Biochemist: Which surface does the binder cover on our target, the DUF6318 domain-containing protein from Arthrobacter?

Target: MQSKEGLEAFARYWYDLINYGFETGDVDPIKAISGPECVVCDNFYRMVASGYKDEDWISGGALVVQGVSSEYVLTPEGRYQVLIQNAQEASEYYGPGVFYGTREGYPEPGVQIIEARYRADGWYAERVDTISG

Starting minibinder, 74 residues: DNYVGPVRPMVYFLEDVLENADPELYERVKEIARAYRSGRMSAREAARALLEVAREYSEQNGGALSLFLFRFRD

Here is the predicted structure of the unmutated complex.
Amino acid sequence: MQSKEGLEAFARYWYDLINYGFETGDVDPIKAISGPECVVCDNFYRMVASGYKDEDWISGGALVVQGVSSEYVLTPEGRYQVLIQNAQEASEYYGPGVFYGTREGYPEPGVQIIEARYRADGWYAERVDTISG
Amino acid sequence: DNYVGPVRPMVYFLEDVLENADPELYERVKEIARAYRSGRMSAREAARALLEVAREYSEQNGGALSLFLFRFRD
């Protein structure tokens, strides 16, 4: 939905697809709603791929969305901004019969920003950055 | 924290990211991986060294790795 409420719902959904990537190793759903110029997105795809390489997998790493807010103002580049406050659970890395280790989570919430564009088939995350940290 | 860090996935990730982006940091990752495989570094030592490489790259590149796993703050 092309609105403030729709953008904020999209932002929550975007993090749902991030979490799906961590849980399954399948980043195709998040890629389908993220733009090719999103460097942070690309690094996420690479991290998941590295954790699922061969027969390895990841457990945990969930991003917990605590708040979403947008002023719904169009930038000169044709994007809308939405702010997300979230925290991240610890993640564990495994292979067949092996535990490789734990990556600490970030229980202290941080703030991220998505710059999104509405296209004919819905919202797309074109840029994601971490604000302060 | 008694966890052994995730050396193998970190090496895969950092080699992929750095190969064409930062040759100096790429070589440091390769050195750490060699030391780990040869037993000159423990898993814990290697994981911390790899995290330092990730931090340096991210800070030099506007927090490029700050999402999800690499929130670098004091």

Structural biologist: A stretch of helices bearing Phe22, Phe44 and Met47, with neighbouring strands and loops. All structures and binding outcomes here are computed, not measured.

Biochemist: Take Y3F/A64S, in the binder's opening loop and fourth helix. The starting design can't be placed reliably, so neither old residue has known contacts. Does the target get a stronger partner?

Structural biologist: No, a weaker one is predicted. The placement remains uncertain, so contacts can't explain it. The start stays the baseline.

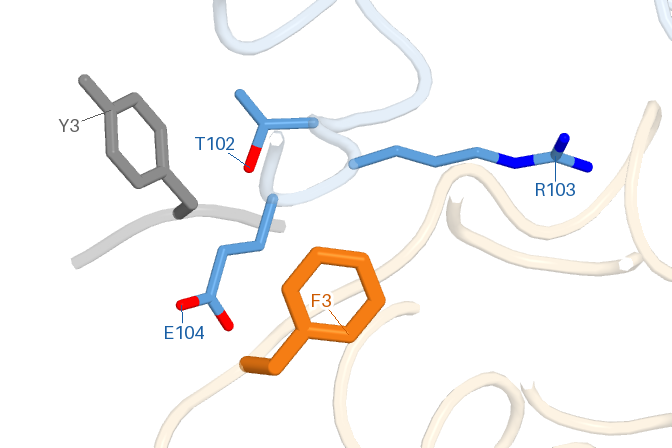
Y3F near target Thr102, Arg103 and Glu104, with the old binder laid onto the new pose, the old side chain gray, the new one orange and target residues blue. Throughout, dashed lines are the polar contacts of just the one model drawn; the description keeps to bonds found in a majority of the models.

Biochemist: A35R/R71M changes the second and fourth helices, again with no contacts to go on. Is it an improvement?

Structural biologist: Yes, a large predicted improvement, and this variant becomes the baseline. Binder Met71 nestles against target Phe22, Phe44 and Leu63, while its backbone hydrogen-bonds to Gln88 and Arg103. That greasy pocket probably suits methionine better than charged arginine. Arg35 makes no consistent contact, though neither swap is tested alone.

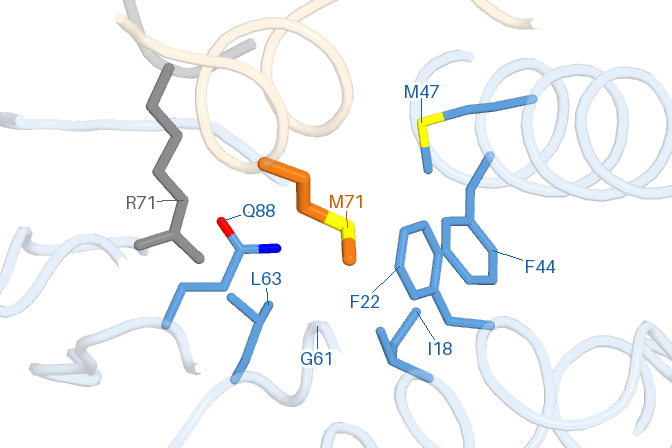
R71M with target Phe22, Phe44 and Leu63, the old binder laid onto the new pose.

Biochemist: P6F/M71Q replaces that methionine and a first-helix proline resting on target Tyr93 and Arg103. Is it worse at binding?

Structural biologist: Yes, far worse in the prediction. Phe6 keeps the proline's partners. Gln71 touches Phe22 and Gln88 but loses Phe44, Leu63 and the backbone hydrogen bonds. A polar amide seems ill suited to the pocket, although P6F may contribute.

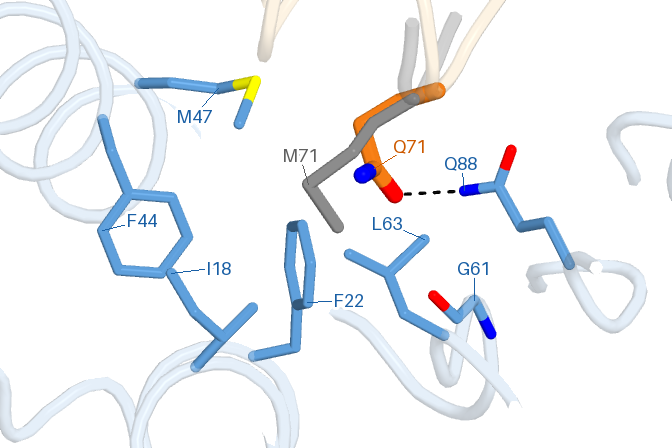
M71Q with target Phe22, Phe44, Leu63 and Gln88.

Biochemist: Binder Leu67, in the fourth helix, leans on target Phe44. Is L67I tolerated without loss of affinity?

Structural biologist: No, predicted affinity falls sharply. Ile67 keeps Phe44 and adds Val40 and Val128, but binder Phe70 leaves Thr130, Phe72 leaves Phe22, and Met71 loses its bond to Gln88. Branching beside the backbone may unsettle how the helix sits.

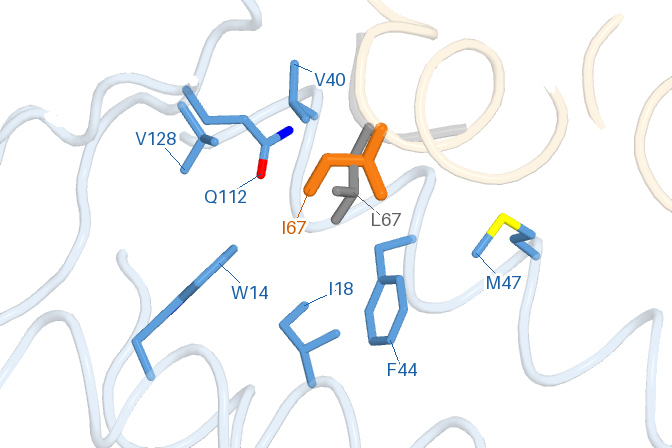
L67I with target Val40, Phe44 and Val128.

Biochemist: Further along that helix, Phe72 contacts target Phe22 and Met47. Does F72Y make the binder less effective?

Structural biologist: No, it is predicted to be more effective, and joins A35R/R71M in the baseline. Tyr72 keeps Met47 and trades Phe22 for Tyr93, while binder Met71 gains Ile18. No hydrogen bond appears for the hydroxyl, so the benefit may come from repositioned packing.

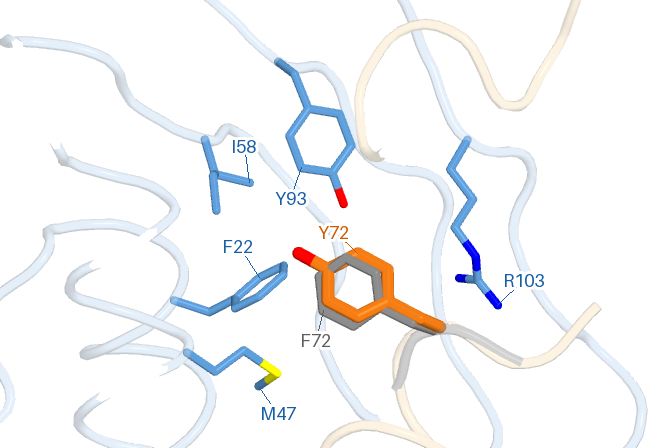
F72Y with target Phe22, Met47 and Tyr93.

Biochemist: D1T/D74V alters both ends of the binder, where Asp1 grazes target Thr102 and Asp74 brushes Tyr106. Does it make a stronger partner?

Structural biologist: No, a much weaker one is expected. Neither new residue holds a lasting contact, and binder Tyr72 regains Phe22. Those small changes don't explain the drop. Removing two negative charges might matter.

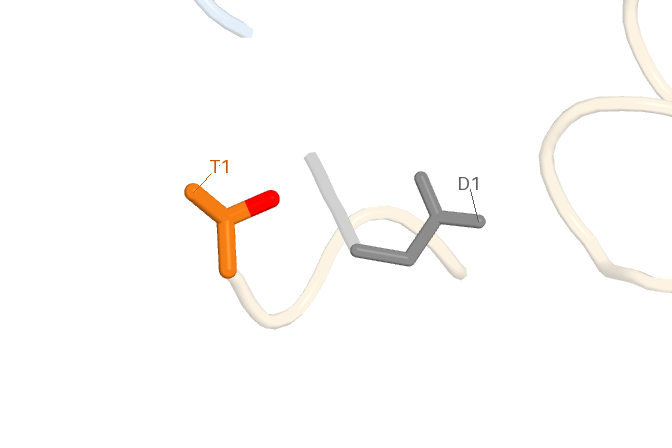
D1T, with no target residue close enough to draw.

Biochemist: L67F/D74N revisits the leucine on target Phe44 and the aspartate skimming Tyr106. Does it improve on the baseline?

Structural biologist: No, it is a big predicted step backward. Asn74 still skims Tyr106. Phe67 spreads over Val40, Asn43, Phe44, Met47 and Leu63, but binder Ser66 loses its backbone bond to Thr130 and Met71 loses Ile18. The ring may displace its neighbours, though the lost charge could also count.

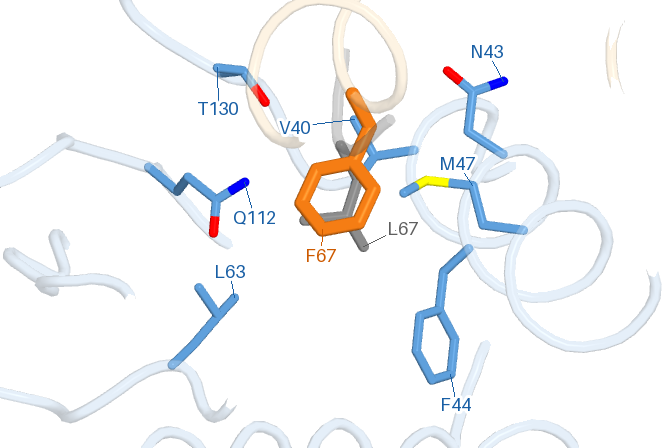
L67F with target Val40, Asn43, Phe44, Met47 and Leu63.

Biochemist: Phe68, also in the binder's fourth helix, lies against target Met47. Does F68H bind worse?

Structural biologist: Yes, it is modelled as far worse, and the binder no longer has a dependable placement. Histidine is smaller and more polar, so it presumably covers methionine poorly.

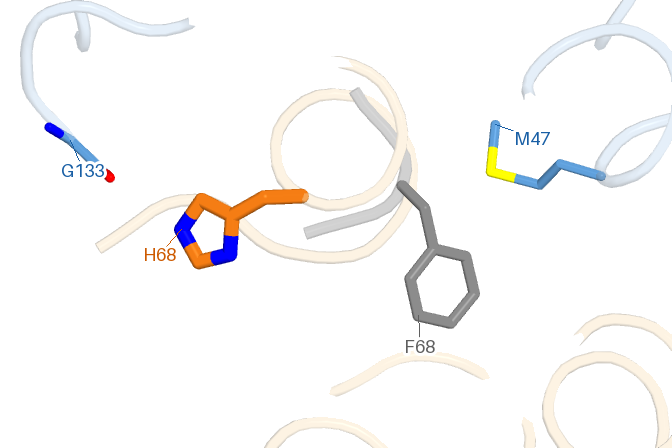
F68H near target Met47, with the variant laid onto the earlier design's pose.

Biochemist: D16A/F68V changes that same phenylalanine and a first-helix aspartate salt-bridged to target Arg46. Is affinity preserved?

Structural biologist: No, some predicted affinity is lost. Ala16 cannot form the bridge. Val68 touches Asn43 and Met47, while binder Met71 loses Met47. The complex still has a defined pose, suggesting valine preserves some useful nonpolar contact. Either swap could cause the loss.

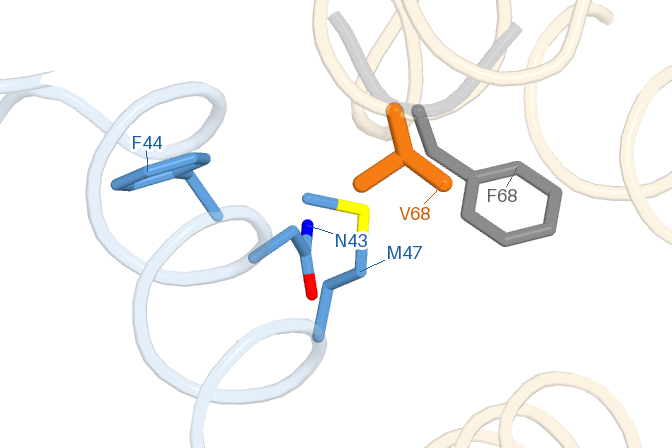
F68V with target Asn43, Phe44 and Met47.

Biochemist: In the first helix, Pro9 rests on target Tyr93, and Tyr12 lies along Ser50 and Lys53 while hydrogen-bonding to Asp54. Does P9Q/Y12W leave the binder less effective?

Structural biologist: Yes, much less, by prediction. Gln9 keeps Tyr93, adds Ile58 and bonds to Gly51's backbone. Trp12 reaches Asp56 but no longer hydrogen-bonds to Asp54. Elsewhere, binder Met71 loses Ile18 and Tyr72 loses Tyr93. The extra bulk may disturb the fourth helix's fit, but I can't separate the swaps.

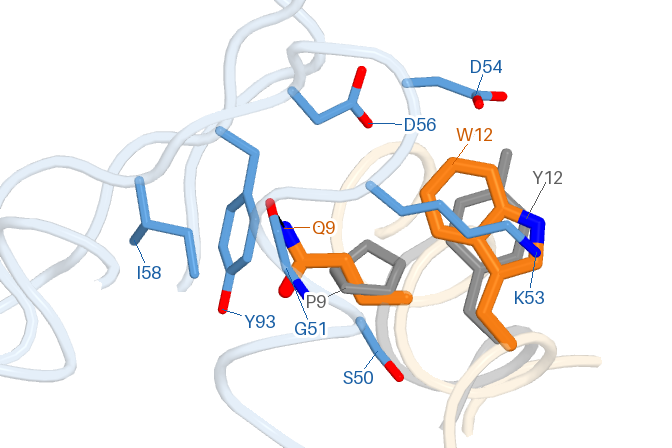
P9Q/Y12W with target Ser50, Gly51, Lys53, Asp54 and Tyr93.

Biochemist: Binder Tyr72 sits against target Met47 and Tyr93. Does Y72E yield a stronger partner?

Structural biologist: No, a far weaker one is predicted, with no trustworthy pose. Both phenylalanine and tyrosine support a defined complex, so this site probably wants a ring rather than a charge.

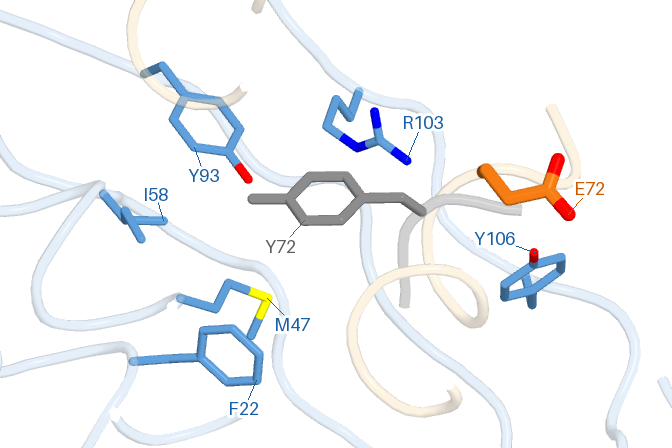
Y72E near target Phe22, Met47 and Tyr93.

Biochemist: Back to the binder leucine on target Phe44. Is L67P an improvement?

Structural biologist: No, a major predicted setback. The binder shifts, Pro67 meets Val39, Val40 and Asn43 instead of Phe44, and binder Phe68 leaves Met47. Proline lacks the backbone NH a helix normally uses and may distort it. With the isoleucine and phenylalanine variants, this suggests the position needs leucine's particular shape.

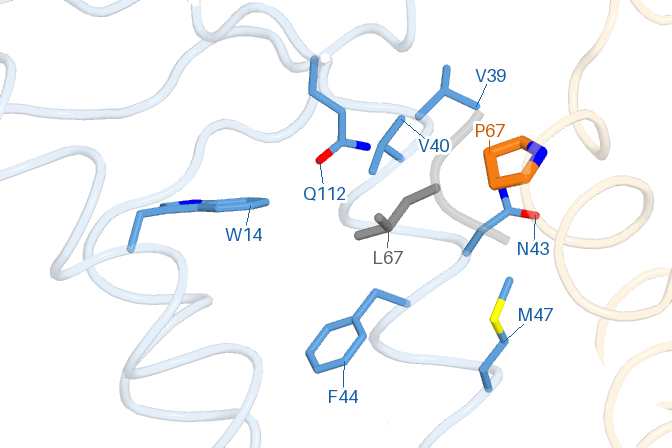
L67P with target Val39, Val40, Asn43 and Phe44.

Biochemist: Arg8, in the first helix, salt-bridges target Asp56 and hydrogen-bonds to Tyr100. Phe70, in the fourth, lies among Leu63, Asn86, Gly110, Gln112 and Thr130. Is R8F/F70S worse than the baseline?

Structural biologist: Yes, predicted binding is far worse and the placement becomes uncertain. Phenylalanine cannot supply arginine's polar bonds, and serine cannot fill a ring's space. Either might be enough.

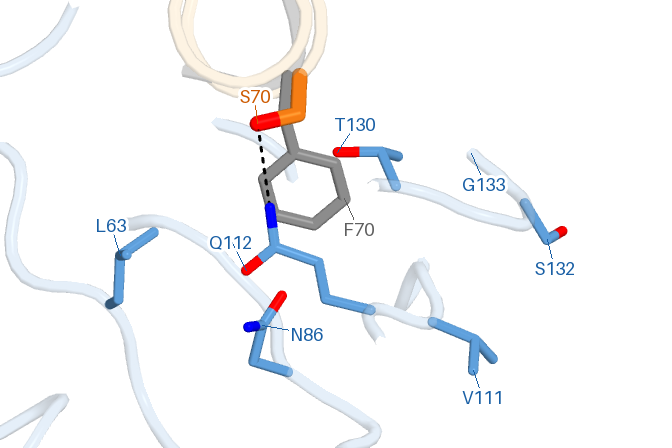
F70S near target Leu63, Asn86, Gln112 and Thr130.

Biochemist: P6Y/R73F changes the proline on target Tyr93 and Arg103, plus an arginine in the binder's tail. That arginine lies on Tyr106, bonds to Glu108's backbone, and uses its own backbone to bond to Arg103. Is the pair tolerated?

Structural biologist: No, computed affinity drops heavily, and no reliable pose remains. Phe73 has no side-chain hydrogen-bond donor, and Tyr6 may crowd its site. Both aromatic swaps at position 6 come paired with another, so their role is unresolved.

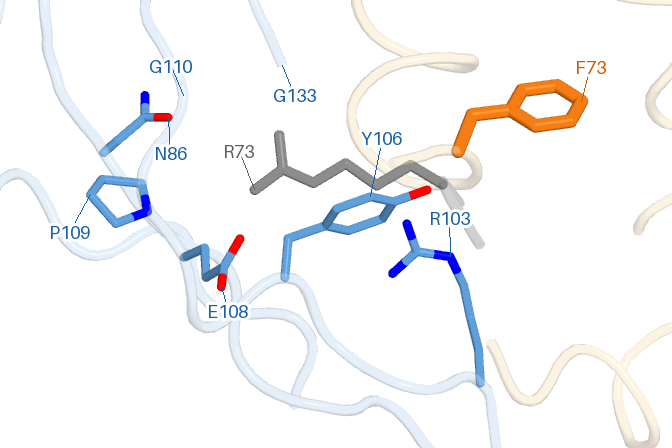
R73F near target Arg103, Tyr106 and Glu108.

Biochemist: Consider the binder phenylalanine on target Met47 again. Does F68D make binding less effective?

Structural biologist: Yes, the predicted loss is large, and the binder can't be placed with confidence. As with histidine, a polar group seems a poor match for this nonpolar contact.

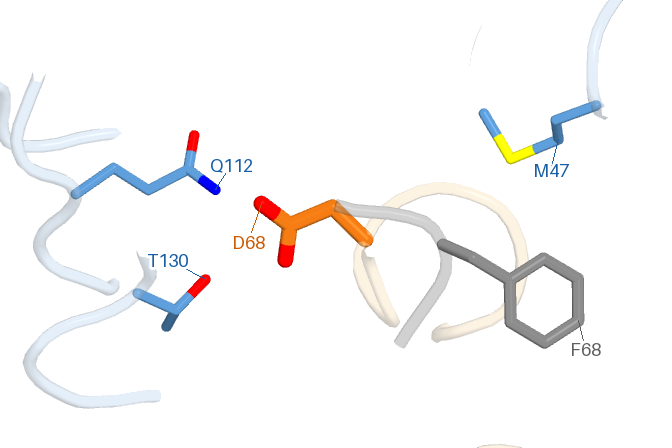
F68D near target Met47, with the variant laid onto the earlier design's pose.

Biochemist: R73K keeps the charge of the tail residue that engages target Arg103, Tyr106 and Glu108. Does the target gain a stronger partner?

Structural biologist: No, a weaker one is predicted. Lys73 retains Arg103 and Tyr106 but bonds to the backbone of Gly133 instead of Glu108, and binder Phe70 loses Thr130. Arginine's reach and forked, hydrogen-bonding tip probably matter beyond charge alone.

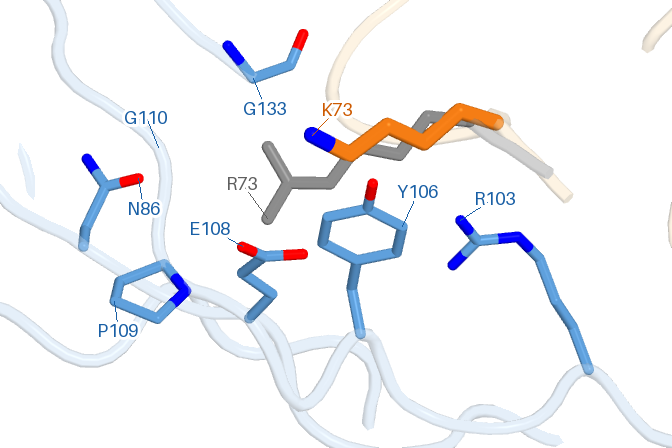
R73K with target Arg103, Tyr106, Glu108 and Gly133.

Biochemist: Which design comes out best overall?

Structural biologist: A35R/R71M/F72Y, with a confidently modelled interface and far better predicted binding than the start.

Its sequence: DNYVGPVRPMVYFLEDVLENADPELYERVKEIARRYRSGRMSAREAARALLEVAREYSEQNGGALSLFLFMYRD

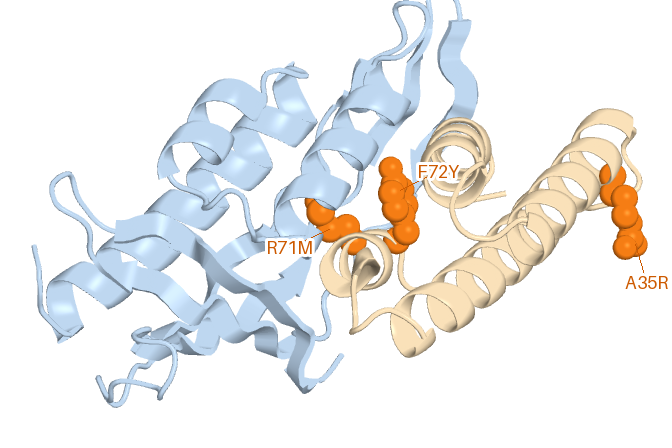
The final complex, with the target pale blue, the binder pale orange and side chains differing from the start as orange spheres.

Biochemist: So what does this target want from a binder?

Structural biologist: The predictions favor a nonpolar core supplied by the binder's fourth helix. Leu67 meets target Phe44, Phe68 covers Met47, and Phe70 lies against the strands. Flexible Met71 fills the pocket of Ile18, Phe22, Phe44, Met47 and Leu63. Position 72 favors a ring, tyrosine over phenylalanine, beside Met47 and Tyr93.

Around that core, they favor keeping the polar links: binder Arg73 to the backbone of target Glu108, Arg8 to Asp56, Tyr12 to Asp54, and Asp16 to Arg46. The last three, like the prolines at 6 and 9 and Phe70, are only changed in pairs, so their individual worth is less certain. Binder Phe13 on Met47 and Ser66 bonding to Asp129 and Thr130 also belong to the interface but go untested.

The predictions argue against polar or charged replacements at 68, 71 and 72, reshaping Leu67, and casually removing the terminal aspartates. Extra contacts at one position are no guarantee of a gain, since they often come with losses elsewhere in the interface.